Engineer: The starting design is a 94-residue minibinder against a ketosteroid isomerase-like protein from Actinomycetes.

Target sequence: MAEVEERVRHYYPTVDSGDAEAVAALFAEDAVYARPGYQPLRGRAAILAFYTGDRVIAEGRHTVDRVLVAGGRAAVQGRFDGVLKDGSEVAVEFADFFDVDDAGAFTERTTYFYAPLV

Starting binder: SKLLFELRNPMGVKVEAYRDKDGAVFIISKSSPEYKVSIDMIEEIARSIQRILRDLFGLEAEFRREGEKFVLKVDPPEKYIKAIKLSIVTMFLD

Computed backbone of the complex, before any changes:
């Protein structure tokens, strides 16, 4: 059984739960979370602050379509469906890349979104 | 001017988009006075939006700082507004 795959799949229900402390606890203390639009979030404290902050999303759900694992690394393809705080709906495809250490903590997460231009 | 959308991110930055007669105006600012977000972070997000407009939509936005906020002026086709909003939203998703 791929223990890395199980940990990666667990991430998404945890994020969807809205429990920011539970999400942050999945990351190593010195983890790096890179995502579009600004510099990477460095360290568990910065990641916690991100998840406890004023979120654009009122409700949301991640659906994992694929997980590929090689050693302590995983690639994920999935979809996000949600409702923004302004009431509008969002649906987007994403890819995540995780690095997982020997303790099962995420040391890196990098997120990409598939978005139509026109 | 008509409000097109308003988005707030977890870092305490707000993005507002307005339609007026000459195009669209994006205003990037601190969400409220109690947030401890730096002017550099606000600028970084504004520059990222400028790059989104240029690189993904082929739109050159006029960029200026107005005190503690940043303003982008651009004239997007109406059909692009939803896609522009989505691109900015992805900067703030979980």
């Amino acid at each position: 059984m791929a223990e890395v795959e199980e940990r990666v799949r667990h991430y998404y229900p945890t994020v969807d739960s809205g429990d920011a402390e539970a999400v942050a606890a999945l990351f190593a203390e010195d983890a790096v979370y890179a995502r579009p639009g600004y510099q990477p979030l460095r360290g568990r404290a910065a990641i916690l602050a991100f998840y406890t902050g004023d979120r654009v999303i009122a409700e949301g759900r991640h659906t994992v379509d694929r997980v590929l694992v090689a050693g302590g690394r995983a690639a994920v393809q999935g979809r996000f469906d949600g409702v923004l705080k302004d009431g509008s709906e969002v649906a987007v495809e994403f890819a995540d890349f995780f690095d997982v250490d020997d303790a099962g903590a995420f040391t890196e997460r990098t997120t990409y979104f598939y978005a139509p231009l026109v | 001017s008509k409000l097109l959308f308003e988005l707030r991110n977890p870092m305490g930055v707000k993005v507002e988009a307005y339609r007026d007669k000459d195009g669209a105006v994006f205003i990037i600012s601190k969400s409220s006075p109690e947030y401890k977000v730096s002017i550099d972070m606000i600028e970084e997000i504004a520059r990222s939006i400028q790059r989104i407009l240029r690189d993904l939509f082929g739109l050159e936005a006029e960029f200026r700082r107005e005190g503690e906020k940043f303003v982008l002026k651009v004239d997007p086709p109406e059909k692009y507004i939803k896609a522009i909003k989505l691109s900015i939203v992805t900067m703030f998703l979980d």

How does it sit?

Analyst: Every structure and effect here is computed, with no binding measurements involved. The binder's second helix and tail supply much of the interface. Its residues 90, 91 and 93 make backbone hydrogen bonds to target R35, while its K85 and D94 form salt bridges with target D86 and R55, respectively. Its first helix meets the target's G37 to Q39 loop, and its first strand lies against target D54 and V56.

Engineer: State how the binder replacement S87H alters the interaction.

Analyst: The predicted interaction is enhanced. Serine, in the second helix, has no steady target contact. Histidine hydrogen bonds to the backbone of target A115 and P116 and rests against A115, so its longer reach probably helps. This variant becomes the parent, the design on which the next replacement is made.

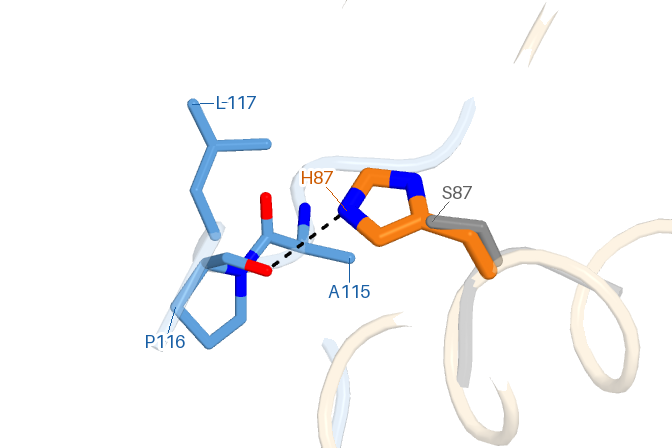
S87H, with the old side chain in gray, the new one in orange, and target A115, P116 and L117 in blue. The close-ups each come from a single predicted structure, whose polar contacts are dashed; the discussion ignores those that don't recur across predictions.

Engineer: Might the E44I variant be expected to bind more poorly?

Analyst: Yes, poorer binding is expected. Glutamate, in the first helix, lies against target Y38 and Q39 and hydrogen bonds to Q39's backbone and side chain. Isoleucine's side chain cannot make those bonds, a likely cause, and only grazes G37 and Q39. The parent stays.

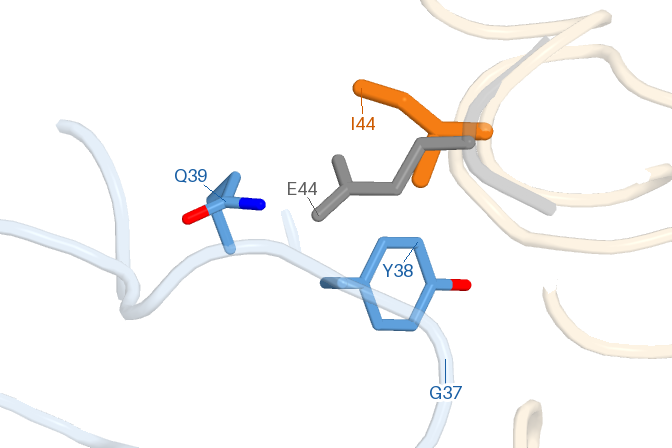
E44I beside target G37, Y38 and Q39.

Engineer: Will the target be bound less tightly after K85R?

Analyst: Yes, less tightly, by prediction. Arginine preserves this second-helix position's salt bridge to target D86 and hydrogen bond to S88. Elsewhere, binder R8 gains a salt bridge to target D54, but binder P10 and S48 lose contact with target D54 and G37. The cost may therefore be indirect. Lysine is kept.

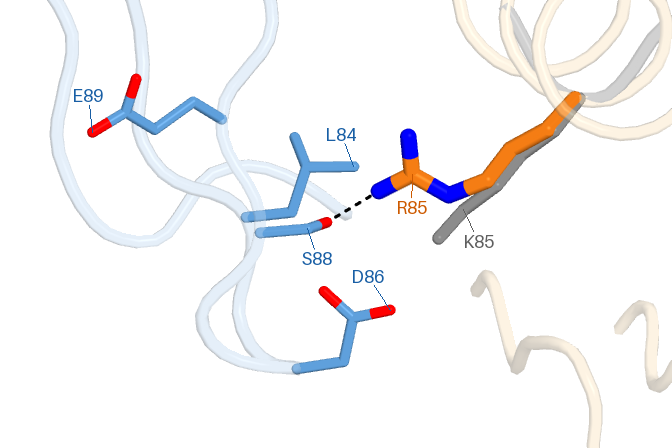
K85R with target L84, D86 and S88.

Engineer: How does H87E alter the interaction?

Analyst: It is greatly diminished in the prediction. Glutamate loses histidine's hydrogen bonds and only brushes target A115 and P116, while binder A83 leaves target L117. A carboxylate cannot donate hydrogen bonds to backbone carbonyls, which plausibly explains the mismatch. Histidine stays.

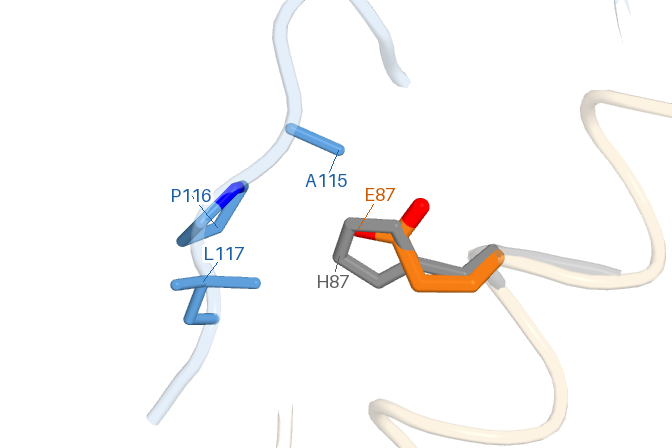
H87E near target A115, P116 and L117.

Engineer: Might L86F bind more poorly?

Analyst: Yes, much poorer binding is expected. Leucine, in the second helix, touches target V90, V92, A115 and P116; phenylalanine keeps only the valines. Binder contacts with target L117 and V118 also disappear, although binder R8 gains a salt bridge to target D54. The larger ring may push the binder away from that loop. Leucine is retained.

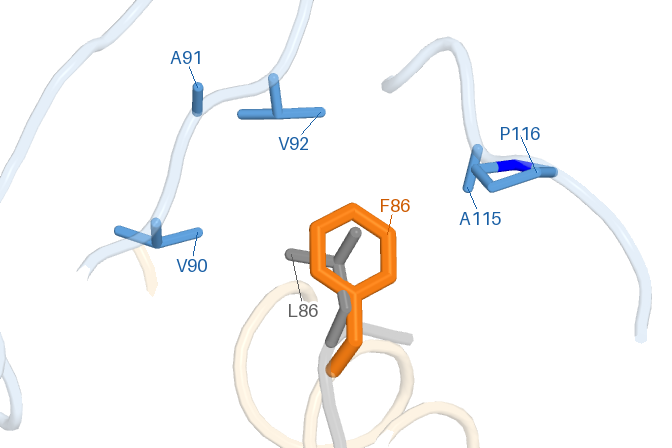
L86F among target V90, V92, A115 and P116.

Engineer: Will the target be held less tightly after L93F?

Analyst: Yes, far less tightly, as modelled. This tail residue keeps its backbone bond to target R35 and its packing against F80 and F113, and adds I57, V90 and V92. However, binder L86 loses target V92. The ring may crowd a space that leucine already fits, so touching more residues need not help. The parent is unchanged.

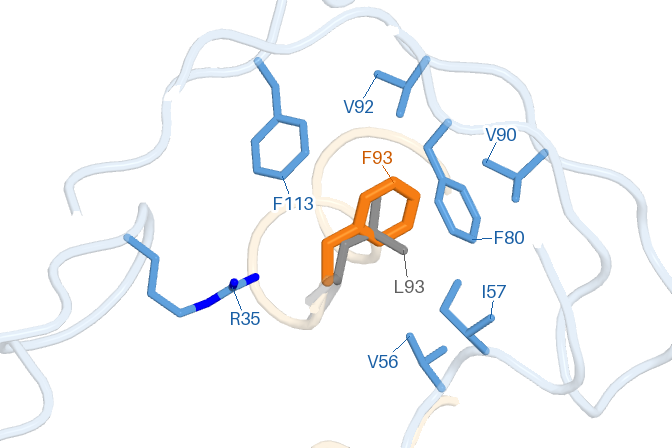
L93F with target R35, I57, F80, V92 and F113.

Engineer: State what T90S does to the interaction.

Analyst: The predicted interaction is diminished. Both residues meet target F113 from the second helix. Serine shows a backbone bond to target R35, but so does threonine in the starting design. The contacts do not explain the loss, though threonine's methyl may give a snugger fit. Threonine stays.

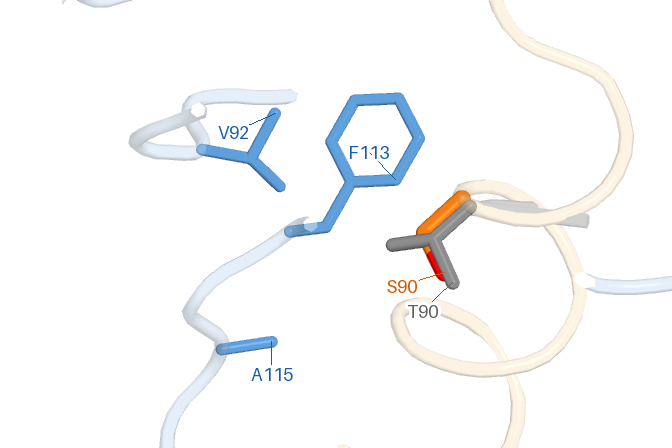
T90S beside target V92, F113 and A115.

Engineer: Might I45K be expected to bind more poorly?

Analyst: Yes, much poorer binding is expected. Isoleucine, in the first helix, rests against target Y38. With lysine, the binder cannot be placed reliably, so its contacts are uncertain. A charge may be poorly tolerated at this hydrophobic position. The replacement is dropped.

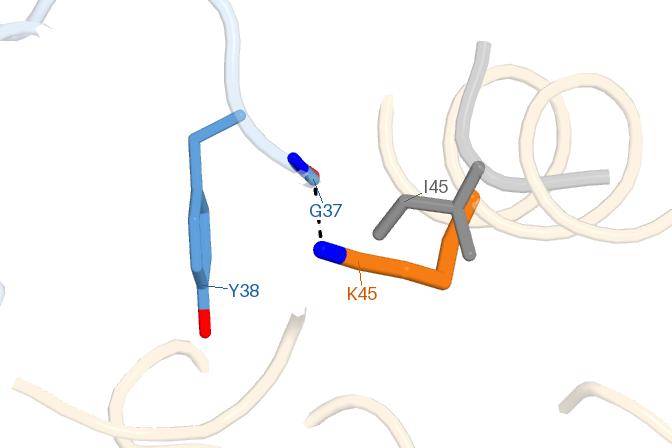
I45K with target G37 and Y38.

Engineer: Will binding be less tight after A83G?

Analyst: No, it is predicted to be tighter. Alanine, in the second helix, contacts target L117 and V118, whereas glycine only skims P116 and L117. Reduced contact does not itself explain a gain; perhaps removing the methyl lets the helix settle against this loop. A83G joins S87H in the parent.

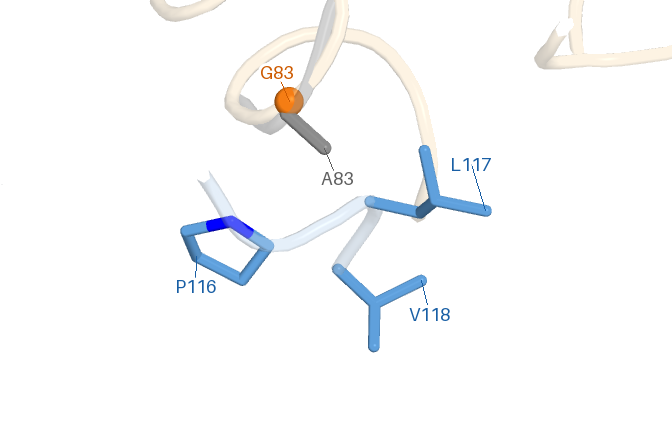
A83G near target P116, L117 and V118.

Engineer: How does M91V change the interaction?

Analyst: The modelled interaction is greatly diminished. Methionine lies against target P36 and G37, with backbone bonds to R35 and Y38. Valine keeps only the G37 contact and R35 bond, and contacts shift at binder R8 and D94. Branching close to the backbone may suit this end of the second helix poorly. Methionine remains.

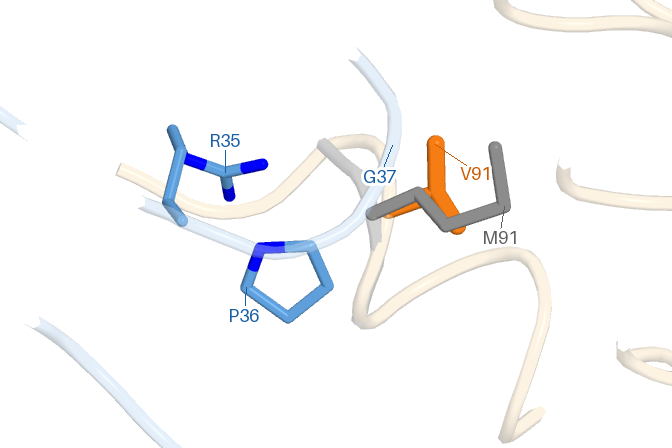
M91V beside target R35, P36 and G37.

Engineer: Might R8K bind more poorly?

Analyst: No; predicted binding is similar. Arginine, in the first strand, leans on target D54, while lysine makes only glancing contact with D54, R55 and V56. The charge is conserved, and arginine's packing seems to matter little. The parent keeps arginine.

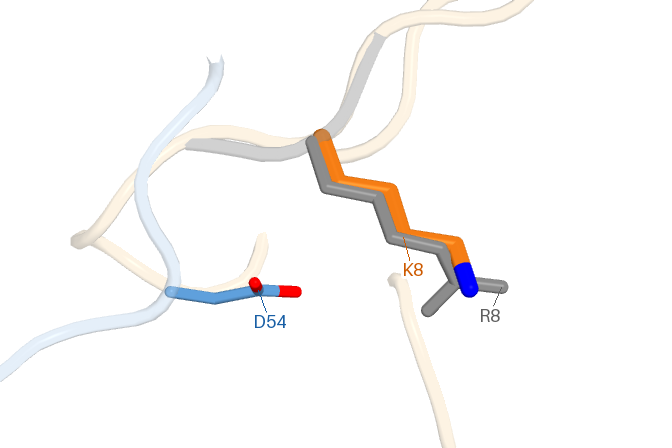
R8K next to target D54.

Engineer: Will the target be bound less tightly after D94Y?

Analyst: No, about equally tightly, by prediction. At the binder's terminus, tyrosine trades the salt bridge to target R55 for a hydrogen bond and packing, and adds contact with F50. Backbone bonds to target Y33 and R109 persist, while one switches from Y51 to Y11. Gains and losses may cancel. Aspartate stays.

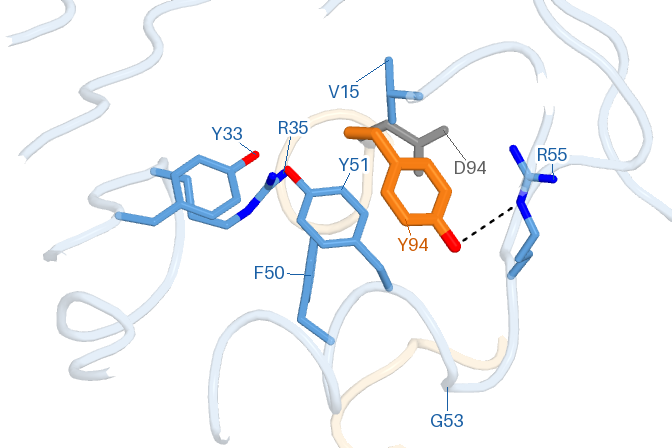
D94Y among target V15, Y33, F50, Y51 and R55.

Engineer: State how R8P alters the interaction.

Analyst: It leaves the predicted interaction essentially unaltered. Proline touches target D54 as arginine does, and binder F92 gains contact with target Y38. Positive charge appears unnecessary here. This round leaves the parent as it is.

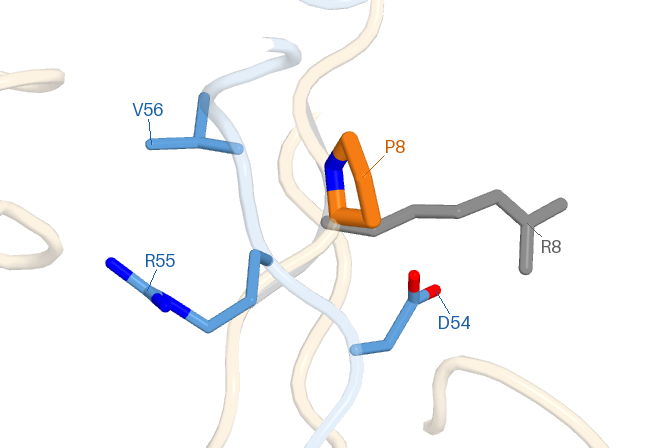
R8P with target D54, R55 and V56.

Engineer: Might T90Q be a poorer binder?

Analyst: Yes, much poorer binding is expected. Glutamine still meets target F113 but loses the backbone bond to R35. Since serine also fares worse, the site probably prefers threonine's size and shape, with a longer side chain perhaps displacing the backbone. Threonine is kept.

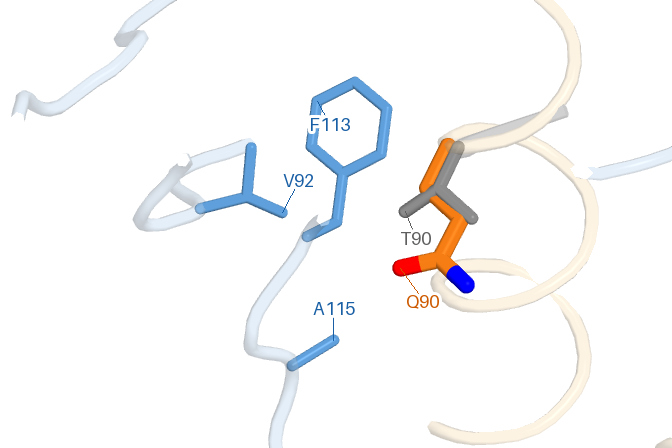
T90Q near target V92, F113 and A115.

Engineer: Will E44Q loosen the hold on the target?

Analyst: No, the computed hold is about the same. Glutamine loses the hydrogen bond to target Q39's side chain but keeps the one to its backbone, along with Y38 packing. Set beside the isoleucine round, this suggests hydrogen bonding matters more than charge. Glutamate remains.

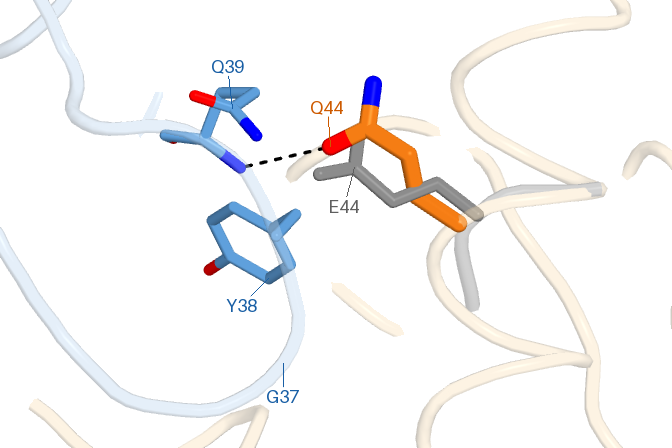
E44Q beside target G37, Y38 and Q39.

Engineer: What does M91L do to the interaction?

Analyst: The predicted interaction is about unchanged. Leucine retains target P36, G37 and the backbone bond to R35, while other binder contacts around target G37 and Y38 rearrange. Like valine, it loses the Y38 bond, so valine's penalty more likely reflects its shape or the missing P36 contact. Methionine stays.

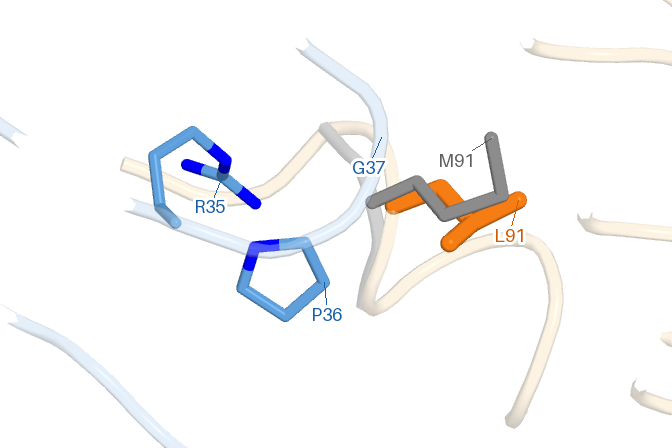
M91L with target R35, P36 and G37.

Engineer: Might N9S be expected to bind more poorly?

Analyst: No; it is predicted to bind better. Asparagine, in the first strand, grazes target Y38 and D54, and serine grazes only D54. Target Y38 gains contact with binder F92 and loses binder M41 and I45, while binder E44 loses a hydrogen bond to target Q39. These shifts do not clearly explain the gain. N9S is carried forward.

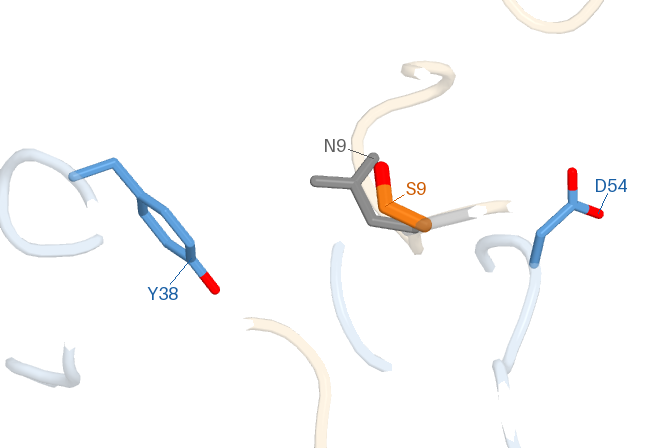
N9S near target Y38 and D54.

Engineer: Which design ranks best overall?

Analyst: The one combining N9S, A83G and S87H. Its predicted binding is far better than the starting design's, and its interface is modelled with confidence.

Final binder: SKLLFELRSPMGVKVEAYRDKDGAVFIISKSSPEYKVSIDMIEEIARSIQRILRDLFGLEAEFRREGEKFVLKVDPPEKYIKGIKLHIVTMFLD

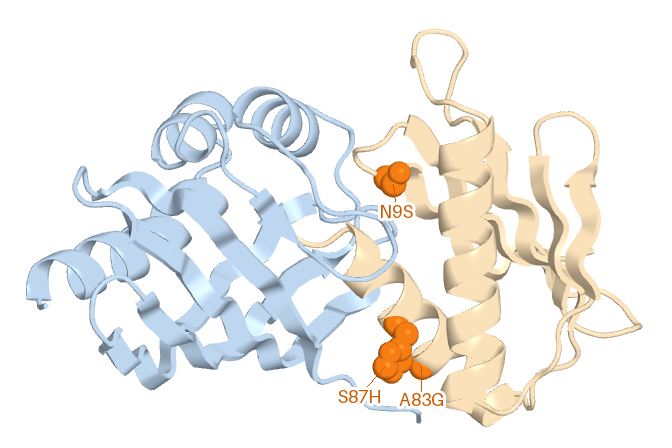
The final complex, with the target in pale blue, the binder in pale orange, and N9S, A83G and S87H as orange spheres.

Engineer: What does this target want from a binder?

Analyst: The predictions favor a closely fitted second helix and tail, with backbone hydrogen bonds to target R35. On the binder, they favor histidine at 87 to bond with the backbone of target A115 and P116, lysine at 85, leucines at 86 and 93 for the hydrophobic surface, threonine at 90, and methionine or leucine at 91. Small residues suit the lightly contacting positions, glycine at 83 and serine at 9. Position 44 does well with glutamate or glutamine, while 8 and 94 tolerate quite different side chains.

They argue against phenylalanine at 86 or 93, glutamate at 87, lysine for the isoleucine at 45, glutamine at 90 and valine at 91. Isoleucine at 44, arginine at 85 and serine at 90 carry smaller but clear predicted costs.